Q: A phenylalanine on the target sits beneath a cluster of hydrophobic binder side chains. The target is a Streptomyces Xre-family antitoxin, with this sequence: MNSENEGVDESGWDLEPGDESAPLIEAVGRLVRFCREQAGMRVADFAQAMGYGEDMIRKIERGARIPRVEFLDRADDVLNAHGHLRAFMEDVEKAQYPKKVRELKQMEDRAVEMLLYSNHNVHGLLQTREFAQALLGTWRPKLSAEDLDRAVAGRMARQVILQREPAAELSFVQEQVTLERPIGGTMVLRRQLEHLLEVAQLPNVEFQVMPTTRADHPGTSGRIQVLKFGDGTGAGRTDDEFGGRPVSSPRQLQILELRYGIIRTQALSPGESLAFIEQALGAL

The 89-residue minibinder starts as: MEDLTIEELKELRKELIKEAGEVLIEIFDLAYEKFKASKSNGSSESDGKEAEELMEIAFRILYEFRARLKEIDERIEEAEEEEFDDDDD

Predicted complex (target, then binder):
């Protein structure tokens, strides 16, 4: 857990100069210190109770580090702060939102392996530009033309990971229905499927289809995305109404990897999957 | 506020956070100094009570800030809902 230079497993974030959340984070730090001293606790005792290093506690108290909201929740209990620290959880989470987005992108850039199960749409890393445009065009509330172009361009820019050096190992499992729904029309779907055949030829890509005849696999709870890093740690992503939230708890990651493993055994083999796509193309 | 662009809303958000944070810092610093004074020299129920009153003021400010921030964030969310996970599900 001690990563004073760079928190990989989300112990918090260093506050950068000019960060717009700085005044709020400094206020939170003042409150943490006040509550700790009201409780009569030394920094060393508080750090031990929290499972943190003393330097991390000192950084939080002086406003140099953005704490995770879970820190505030637990610190409220440990310091007997009567909800005062817990009261800031929502505000801290909202203030750090741009930082979380940047950390997710950095995690993708660092990943050495990605496990990607998609049950509703073709995964964004696999989309052609025109498929992405058609898909995003179905979104409501409707995007302005400028916002749509920006979103499509951003999605295409992410795809550099397919051919990055050093290579990441990418495993995709796509539900059969994601390859049959003619988003954008038959010709857009055809070109999307042709693109999948090309991507599947990349040496770092494994592509598999989950046939609709498989009813007993754990993908029914939604998509799975697992990123694995060179240092042996990982991050997952869970669905929510307005976007994904990173998951890096070792226990939750083990569950996601178990589910992905079962999903892979139920899917068609890579060779059978390519044959499936070729047959689907023939039927268009 | 109904005429603000996304960028104007983001700037308003930034200024609101700055103003609230600076006020809260000042109040928490003063409350802390009153608390420390209540523990030294044997004086003073007055300083301890004053620290408590400052904390009450801080949380009223927090709740007002939260209400205003929520309104701004709802307007921003309405404008930006598509960006991160619309390629799946």
């Amino acid at each position: 857990m001690n990563s004073e230079n760079e928190g990989v497993d989300e112990s918090g974030w260093d506050l950068e100069p000019g960060d717009e959340s700085a005044p709020l984070i400094e206020a939170v730090g003042r409150l943490v210190r006040f509550c700790r001293e009201q409780a009569g606790m030394r920094v060393a005792d508080f750090a031990q109770a929290m499972g943190y290093g003393e330097d991390m506690i000192r950084k939080i108290e002086r406003g140099a580090r953005i704490p995770r909201v879970e820190f505030l929740d637990r610190a409220d209990d440990v310091l007997n702060a009567h909800g005062h620290l817990r009261a800031f959880m929502e505000d801290v989470e909202k203030a750090q939102y741009p930082k979380k987005v940047r950390e997710l992108k950095q995690m993708e850039d660092r990943a050495v392996e990605m496990l990607l199960y998609s049950n509703h749409n073709v995964h964004g890393l696999l989309q052609t530009r025109e498929f992405a445009q058609a898909l995003l065009g179905t979104w409501r509330p409707k995007l302005s033309a400028e916002d749509l172009d920006r979103a499509v361009a951003g999605r295409m820019a992410r795809q550099v990971i397919l051919q990055r050096e050093p290579a990441a190992e990418l495993s995709f499992v796509q539900e059969q229905v994601t390859l049959e729904r003619p988003i954008g029309g038959t010709m857009v779907l055809r070109r999307q499927l042709e693109h999948l055949l090309e991507v599947a030829q990349l040496p770092n890509v494994e592509f598999q289809v989950m046939p609709t005849t498989r009813a007993d696999h754990p993908g029914t709870s939604g998509r799975i995305q697992v990123l694995k890093f060179g240092d042996g740690t990982g991050a997952g992503r869970t669905d929510d109404e307005f976007g994904g939230r990173p998951v890096s708890s070792p226990r939750q990651l083990q569950i996601l990897e178990l589910r992905y493993g079962i999903i892979r055994t139920q899917a068609l083999s890579p060779g059978e999957s390519l044959a499936f796509i070729e047959q689907a193309l023939g039927a268009l | 506020m109904e005429d603000l662009t996304i960028e104007e809303l983001k700037e308003l958000r930034k200024e609101l956070i700055k103003e609230a944070g600076e006020v809260l810092i000042e109040i928490f610093d003063l409350a802390y100094e009153k608390f420390k004074a209540s523990k030294s020299n044997g004086s003073s129920e007055s300083d301890g009570k004053e620290a408590e009153e400052l904390m009450e003021i801080a949380f009223r400010i927090l709740y007002e800030f939260r209400a205003r921030l929520k309104e701004i964030d709802e307007r921003i969310e309405e404008a930006e809902e598509e960006e991160f996970d619309d390629d799946d599900d």

How do they meet?

A: All structures and binding effects here are predictions, not experimental findings. That residue is target Phe88, covered by Leu24 and Phe28 from the binder's first helix and Phe59 and Leu62 from its second. Binder Tyr32, Phe35 and Met55 surround target Phe34, and an acidic tail reaches toward target Arg223.

Q: Does I17V/E22Q/L24N help or hurt binding?

A: It hurts badly in the prediction, leaving no reliable binding arrangement. In the parent sequence, binder Leu24 rests on target Phe88, while Ile17 and Glu22 only graze the area around target Pro23. Placing polar asparagine against an aromatic ring is a plausible cause, but none of these first-helix mutations is tested alone.

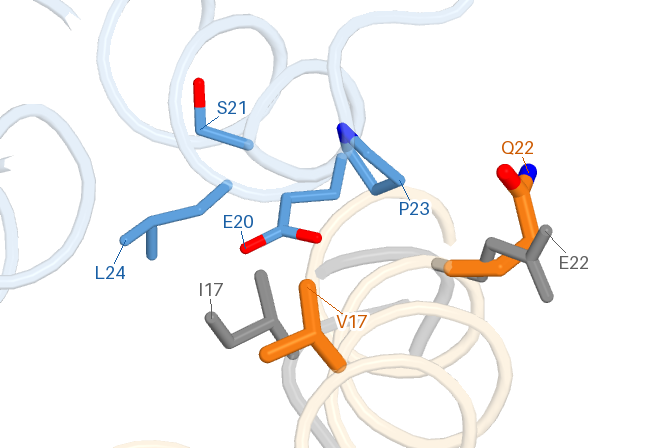
I17V/E22Q laid onto the parent's pose near target Glu20, Ser21, Pro23 and Leu24, with old side chains gray, new ones orange and target residues blue. Throughout, dashed lines are the polar contacts of just the one model drawn; the text goes by what most predictions agree on, which may be fewer bonds.

Q: Is Y63L/D85E/D88E/D89N a gain-of-binding mutant?

A: No, it is predicted to be neutral. Binder position 63, in the second helix, loses a faint contact with target Ala87. As the pose shifts, the tail's salt bridge to target Arg223 passes from Asp85 to Glu88, Glu85 meets target Trp139, and position 89 loses its hydrogen bond to target His120. These trades may cancel, and the starting sequence stays.

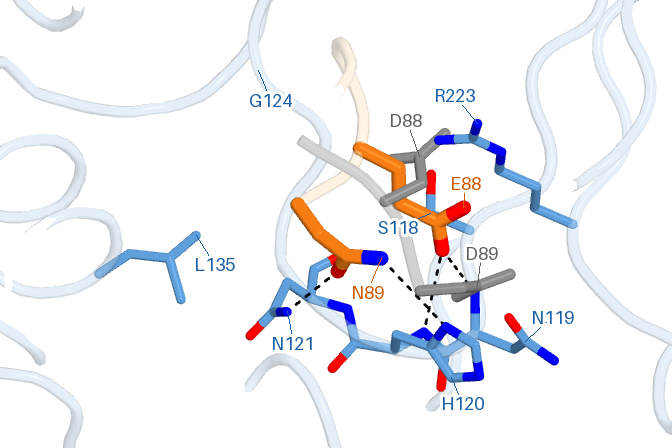
D88E/D89N, with target residues including His120, Asn121 and Arg223.

Q: I need a binder at least as good as the parent sequence. Does I25T clear that bar?

A: Yes, and it is predicted to surpass it. In the first helix, Ile25 lies against target Pro23, Glu26 and Ala27. Thr25 meets target Glu26 and Arg30 and hydrogen-bonds to the Ala27 backbone, so a small hydroxyl-bearing residue seems to suit this partly polar spot. The binder shifts, losing Arg13's salt bridge to target Glu20 and Tyr32's hydrogen bond to target Glu37. I25T carries forward.

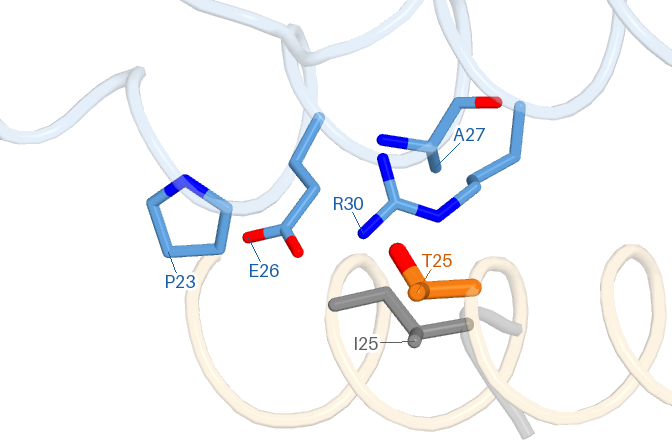
I25T beside target Pro23, Glu26, Ala27 and Arg30, with the old binder laid onto the new pose.

Q: Does K10Y/K36M/E82R/D87P hurt or help?

A: It is predicted to help, and becomes the parent sequence. None of the replaced residues holds a steady contact beforehand. Now first-helix Tyr10 lies against target Arg102 and Met36 against target Glu37, while binder Arg82 and Pro87 only skim the surface. In the shifted pose, binder Lys39 gains a salt bridge to target Glu37, and Arg66 loses one to target Glu90. The added packing may matter, but no single mutation can take the credit.

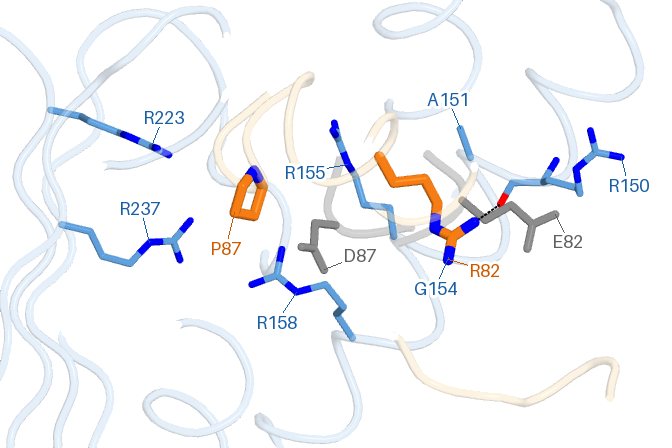
E82R/D87P near target Ala151, Arg155 and Arg223, with the old binder overlaid.

Q: Does E81V count as a gain of binding?

A: No, computed binding is about the same. Glu81, late in the second helix, has no stable partner, and valine merely brushes target Trp139, probably burying too little surface to matter. Glu81 stays.

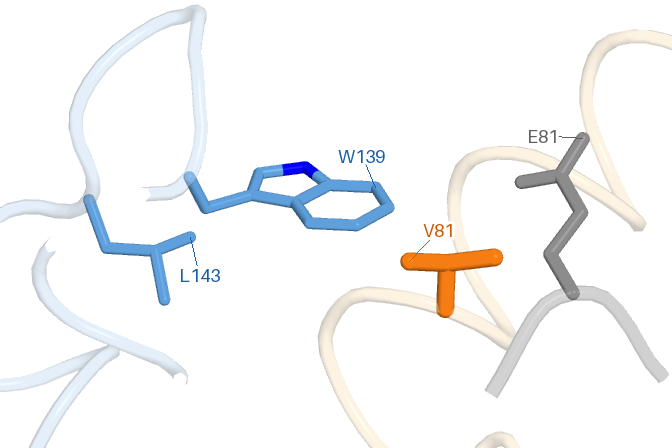
E81V with target Trp139 and Leu143.

Q: Is E83L at least as good as the parent sequence?

A: Yes, it matches it in the prediction, but is not kept. At the second helix's end, Glu83 grazes target Arg158, whereas leucine rests on target Gly154, and binder Arg82 now meets target Trp139. Extra packing here apparently adds little.

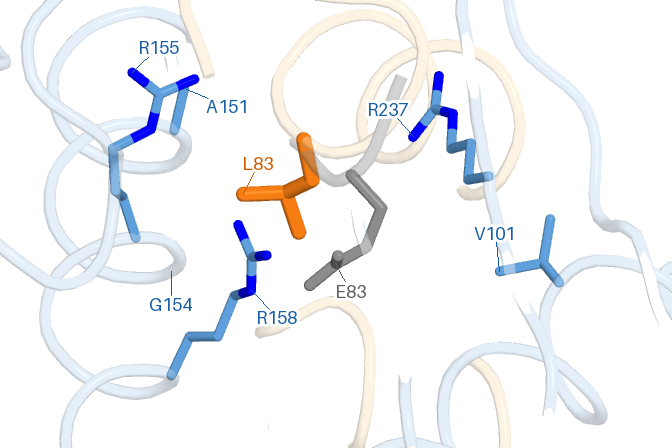
E83L among target residues including Gly154, Arg155 and Arg158.

Q: What does F28L/E80D/R82M/D85E do to binding?

A: It hurts predicted binding and is dropped. Leu28 keeps Phe28's contacts with target Ala27, Arg30 and Leu31 but no longer reaches Phe88. Binder Asp80 gives up packing on target Val101, while Met82 and Glu85 make little or no contact. Packing also disappears between binder Asp29 and target Arg30, and binder Met55 and target His84. Losing the central aromatic ring is a likely cause, though it is not isolated.

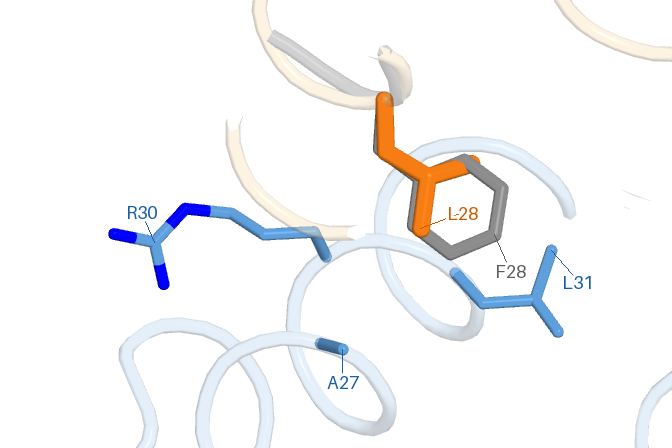
F28L against target Ala27, Arg30 and Leu31, with the old binder overlaid.

Q: Should L24M/F35L/R66E be considered a gain-of-binding mutant?

A: Yes, it is predicted to gain binding, and all three mutations carry forward. Met24 still covers target Phe88, and Leu35 keeps target Phe34, Glu37 and Gln38. In the second helix, Glu66 forfeits arginine's hydrogen bond to the target's Ala87 backbone and its salt bridge to Asp91, leaving two negative charges close together.

That looks costly, but binder Ala51 now meets target Phe34, Leu69 meets target Lys94, and Lys39 hydrogen-bonds to the target's Glu37 backbone. A closer overall fit may outweigh the repulsion; each mutation's share is unknown.

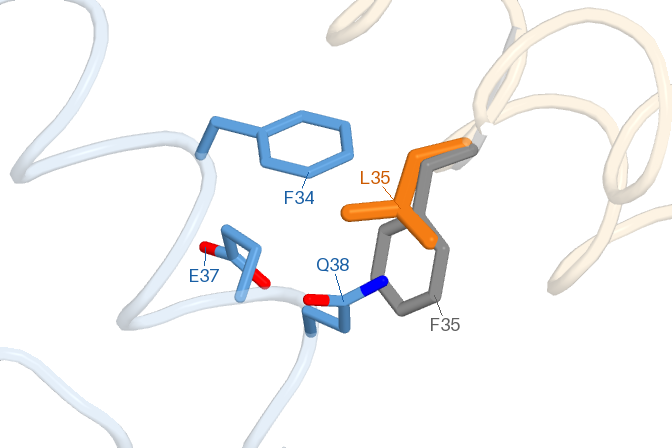
F35L beside target Phe34, Glu37 and Gln38, with the old binder overlaid.

Q: Does L35M clear the bar set by this parent sequence?

A: Yes, it is expected to match it. Methionine touches the same target residues as leucine, Phe34, Glu37 and Gln38, although binder Ala51 loses target Phe34 and Met55 loses target His84. The position seems to accept different hydrophobic shapes. Leu35 stays.

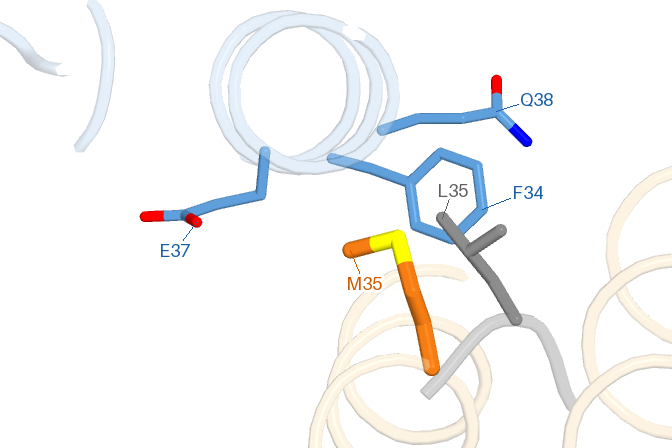
L35M with target Phe34, Glu37 and Gln38.

Q: Does E83Q help or hurt?

A: Neither, according to the prediction. Binder Glu83 has no lasting contact in this parent sequence, and glutamine only skims target Asp147. As with leucine, removing the charge seems unimportant, and Glu83 remains.

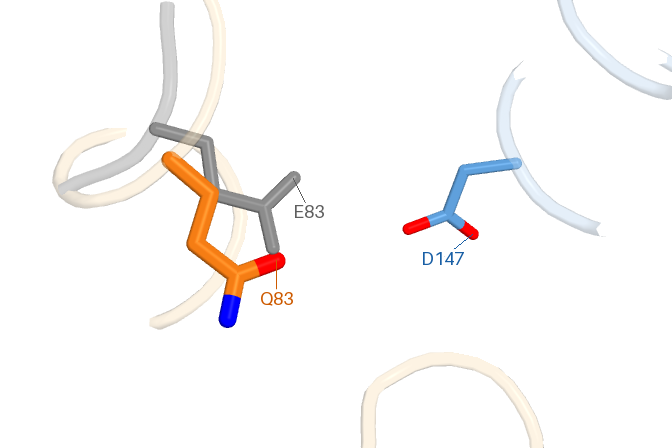
E83Q near target Asp147, with the old binder overlaid.

Q: Does D89Q gain binding?

A: No, modelled binding is neutral, and Asp89 stays. This last binder residue forms a salt bridge with target Arg223 and a backbone hydrogen bond to target Arg155, whereas glutamine just brushes Arg155. Such bonds may be worth little on a presumably mobile tail.

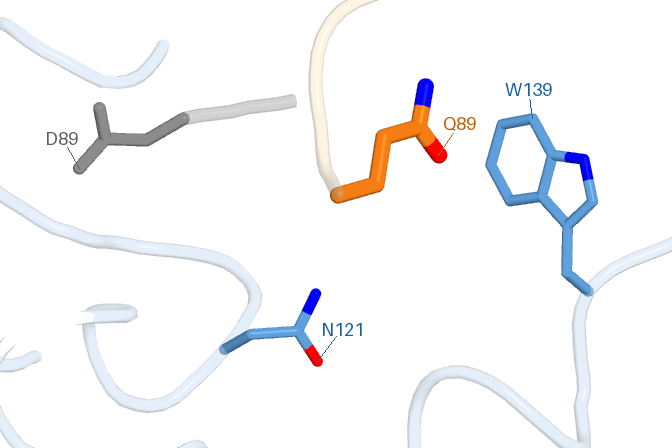
D89Q with target Asn121 and Trp139, with the old binder overlaid.

Q: Does E22K hold up against the parent sequence?

A: Yes, it is predicted to equal it, without replacing it. Either side chain at this first-helix position hardly reaches target Pro23, which may explain why reversing the charge matters so little.

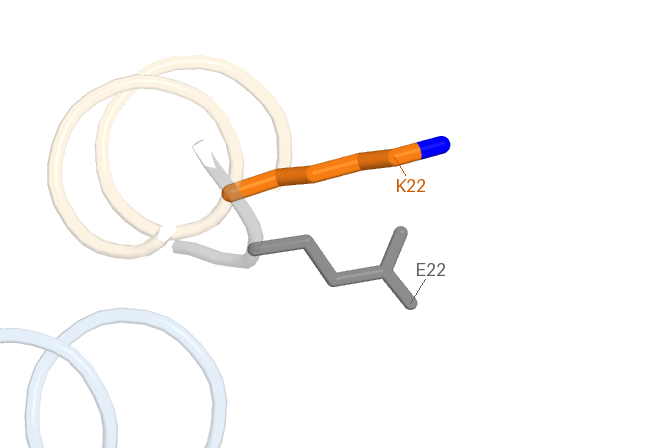
E22K, with no target residue close enough to draw.

Q: Is E66N helpful or harmful?

A: Neither, as computed. Asparagine removes the like charge beside target Asp91, and the pose shifts. Binder Phe59 and Leu62 gain target Ala87, and Asp73 pairs with target Lys94. However, binder Arg13 and Leu69 lose their contacts with Lys94, and Phe65 leaves target Asp91. The changes may offset one another. Glu66 stays, though its charge appears unnecessary.

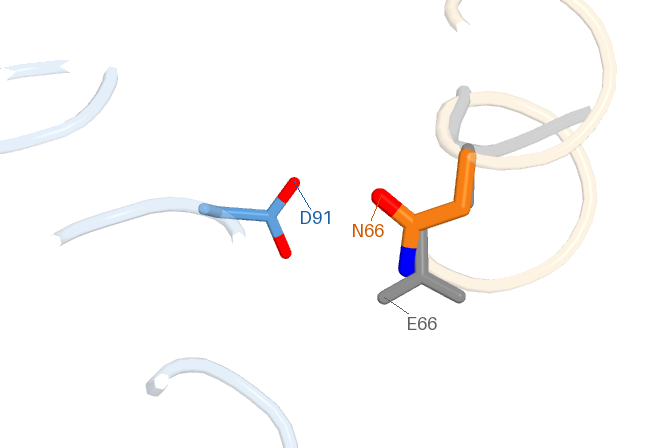
E66N beside target Asp91, with the old binder overlaid.

Q: Is L69K/E77R/D86Y/D88N a gain-of-binding mutant?

A: No, it is predicted to lose binding and is dropped. Second-helix Lys69 trades packing on target Lys94 for a salt bridge to target Asp91, while position 77 remains out of contact. In the tail, Tyr86 loses target Trp139 and Asn88 loses its faint contacts. The binder shifts: Met24 leaves target Phe88, Met55 leaves target His84, and Arg13 loses its hydrogen bond to the backbone of target Lys94 and sits near that residue's positive charge. Disturbed central packing may explain the loss, but no single mutation can be blamed.

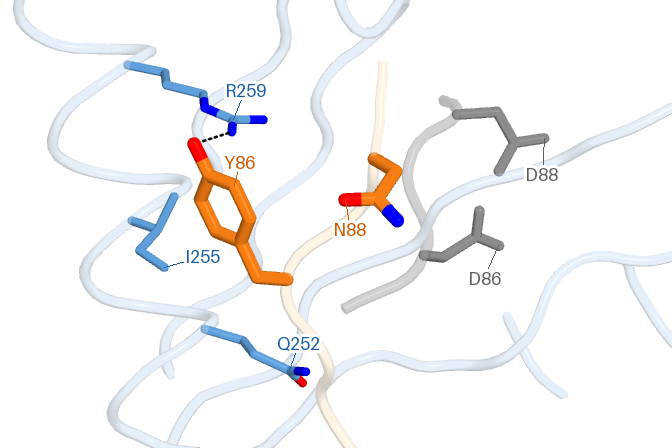
D86Y/D88N with target Gln252, Ile255 and Arg259, with the old binder overlaid.

Q: Which design is best overall?

A: The one carrying K10Y/L24M/I25T/F35L/K36M/R66E/E82R/D87P. It is predicted to bind far better than the start, with a confidently modelled interface. Its sequence is: MEDLTIEELYELRKELIKEAGEVMTEIFDLAYEKLMASKSNGSSESDGKEAEELMEIAFRILYEFEARLKEIDERIEEAEEREFDDPDD

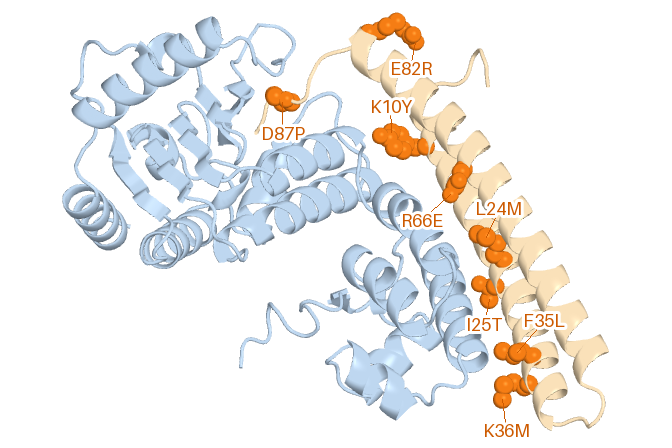
The final complex, with the target pale blue, the binder pale orange and side chains that differ from the start as orange spheres.

Q: What does this target want from a binder?

A: The predictions favor a two-helix hydrophobic face over target Leu31, Phe34 and Phe88. On the binder, that means Phe28, Tyr32, Met55, Phe59 and Leu62, with leucine or methionine at 24 and 35. Around it, they favor Thr25 bonding to the target's Ala27 backbone, the only improvement traced to one mutation. The best design also pairs binder Asp29 with target Arg30 and Arg33, and sets Met36 and Lys39 against target Glu37.

They argue against a polar residue at binder position 24, a smaller one at 28 or lysine at 69, though each warning comes from combined mutations. Single changes at 22, 81, 83 and 89 make little predicted difference, and a salt bridge gained or lost is a poor guide by itself.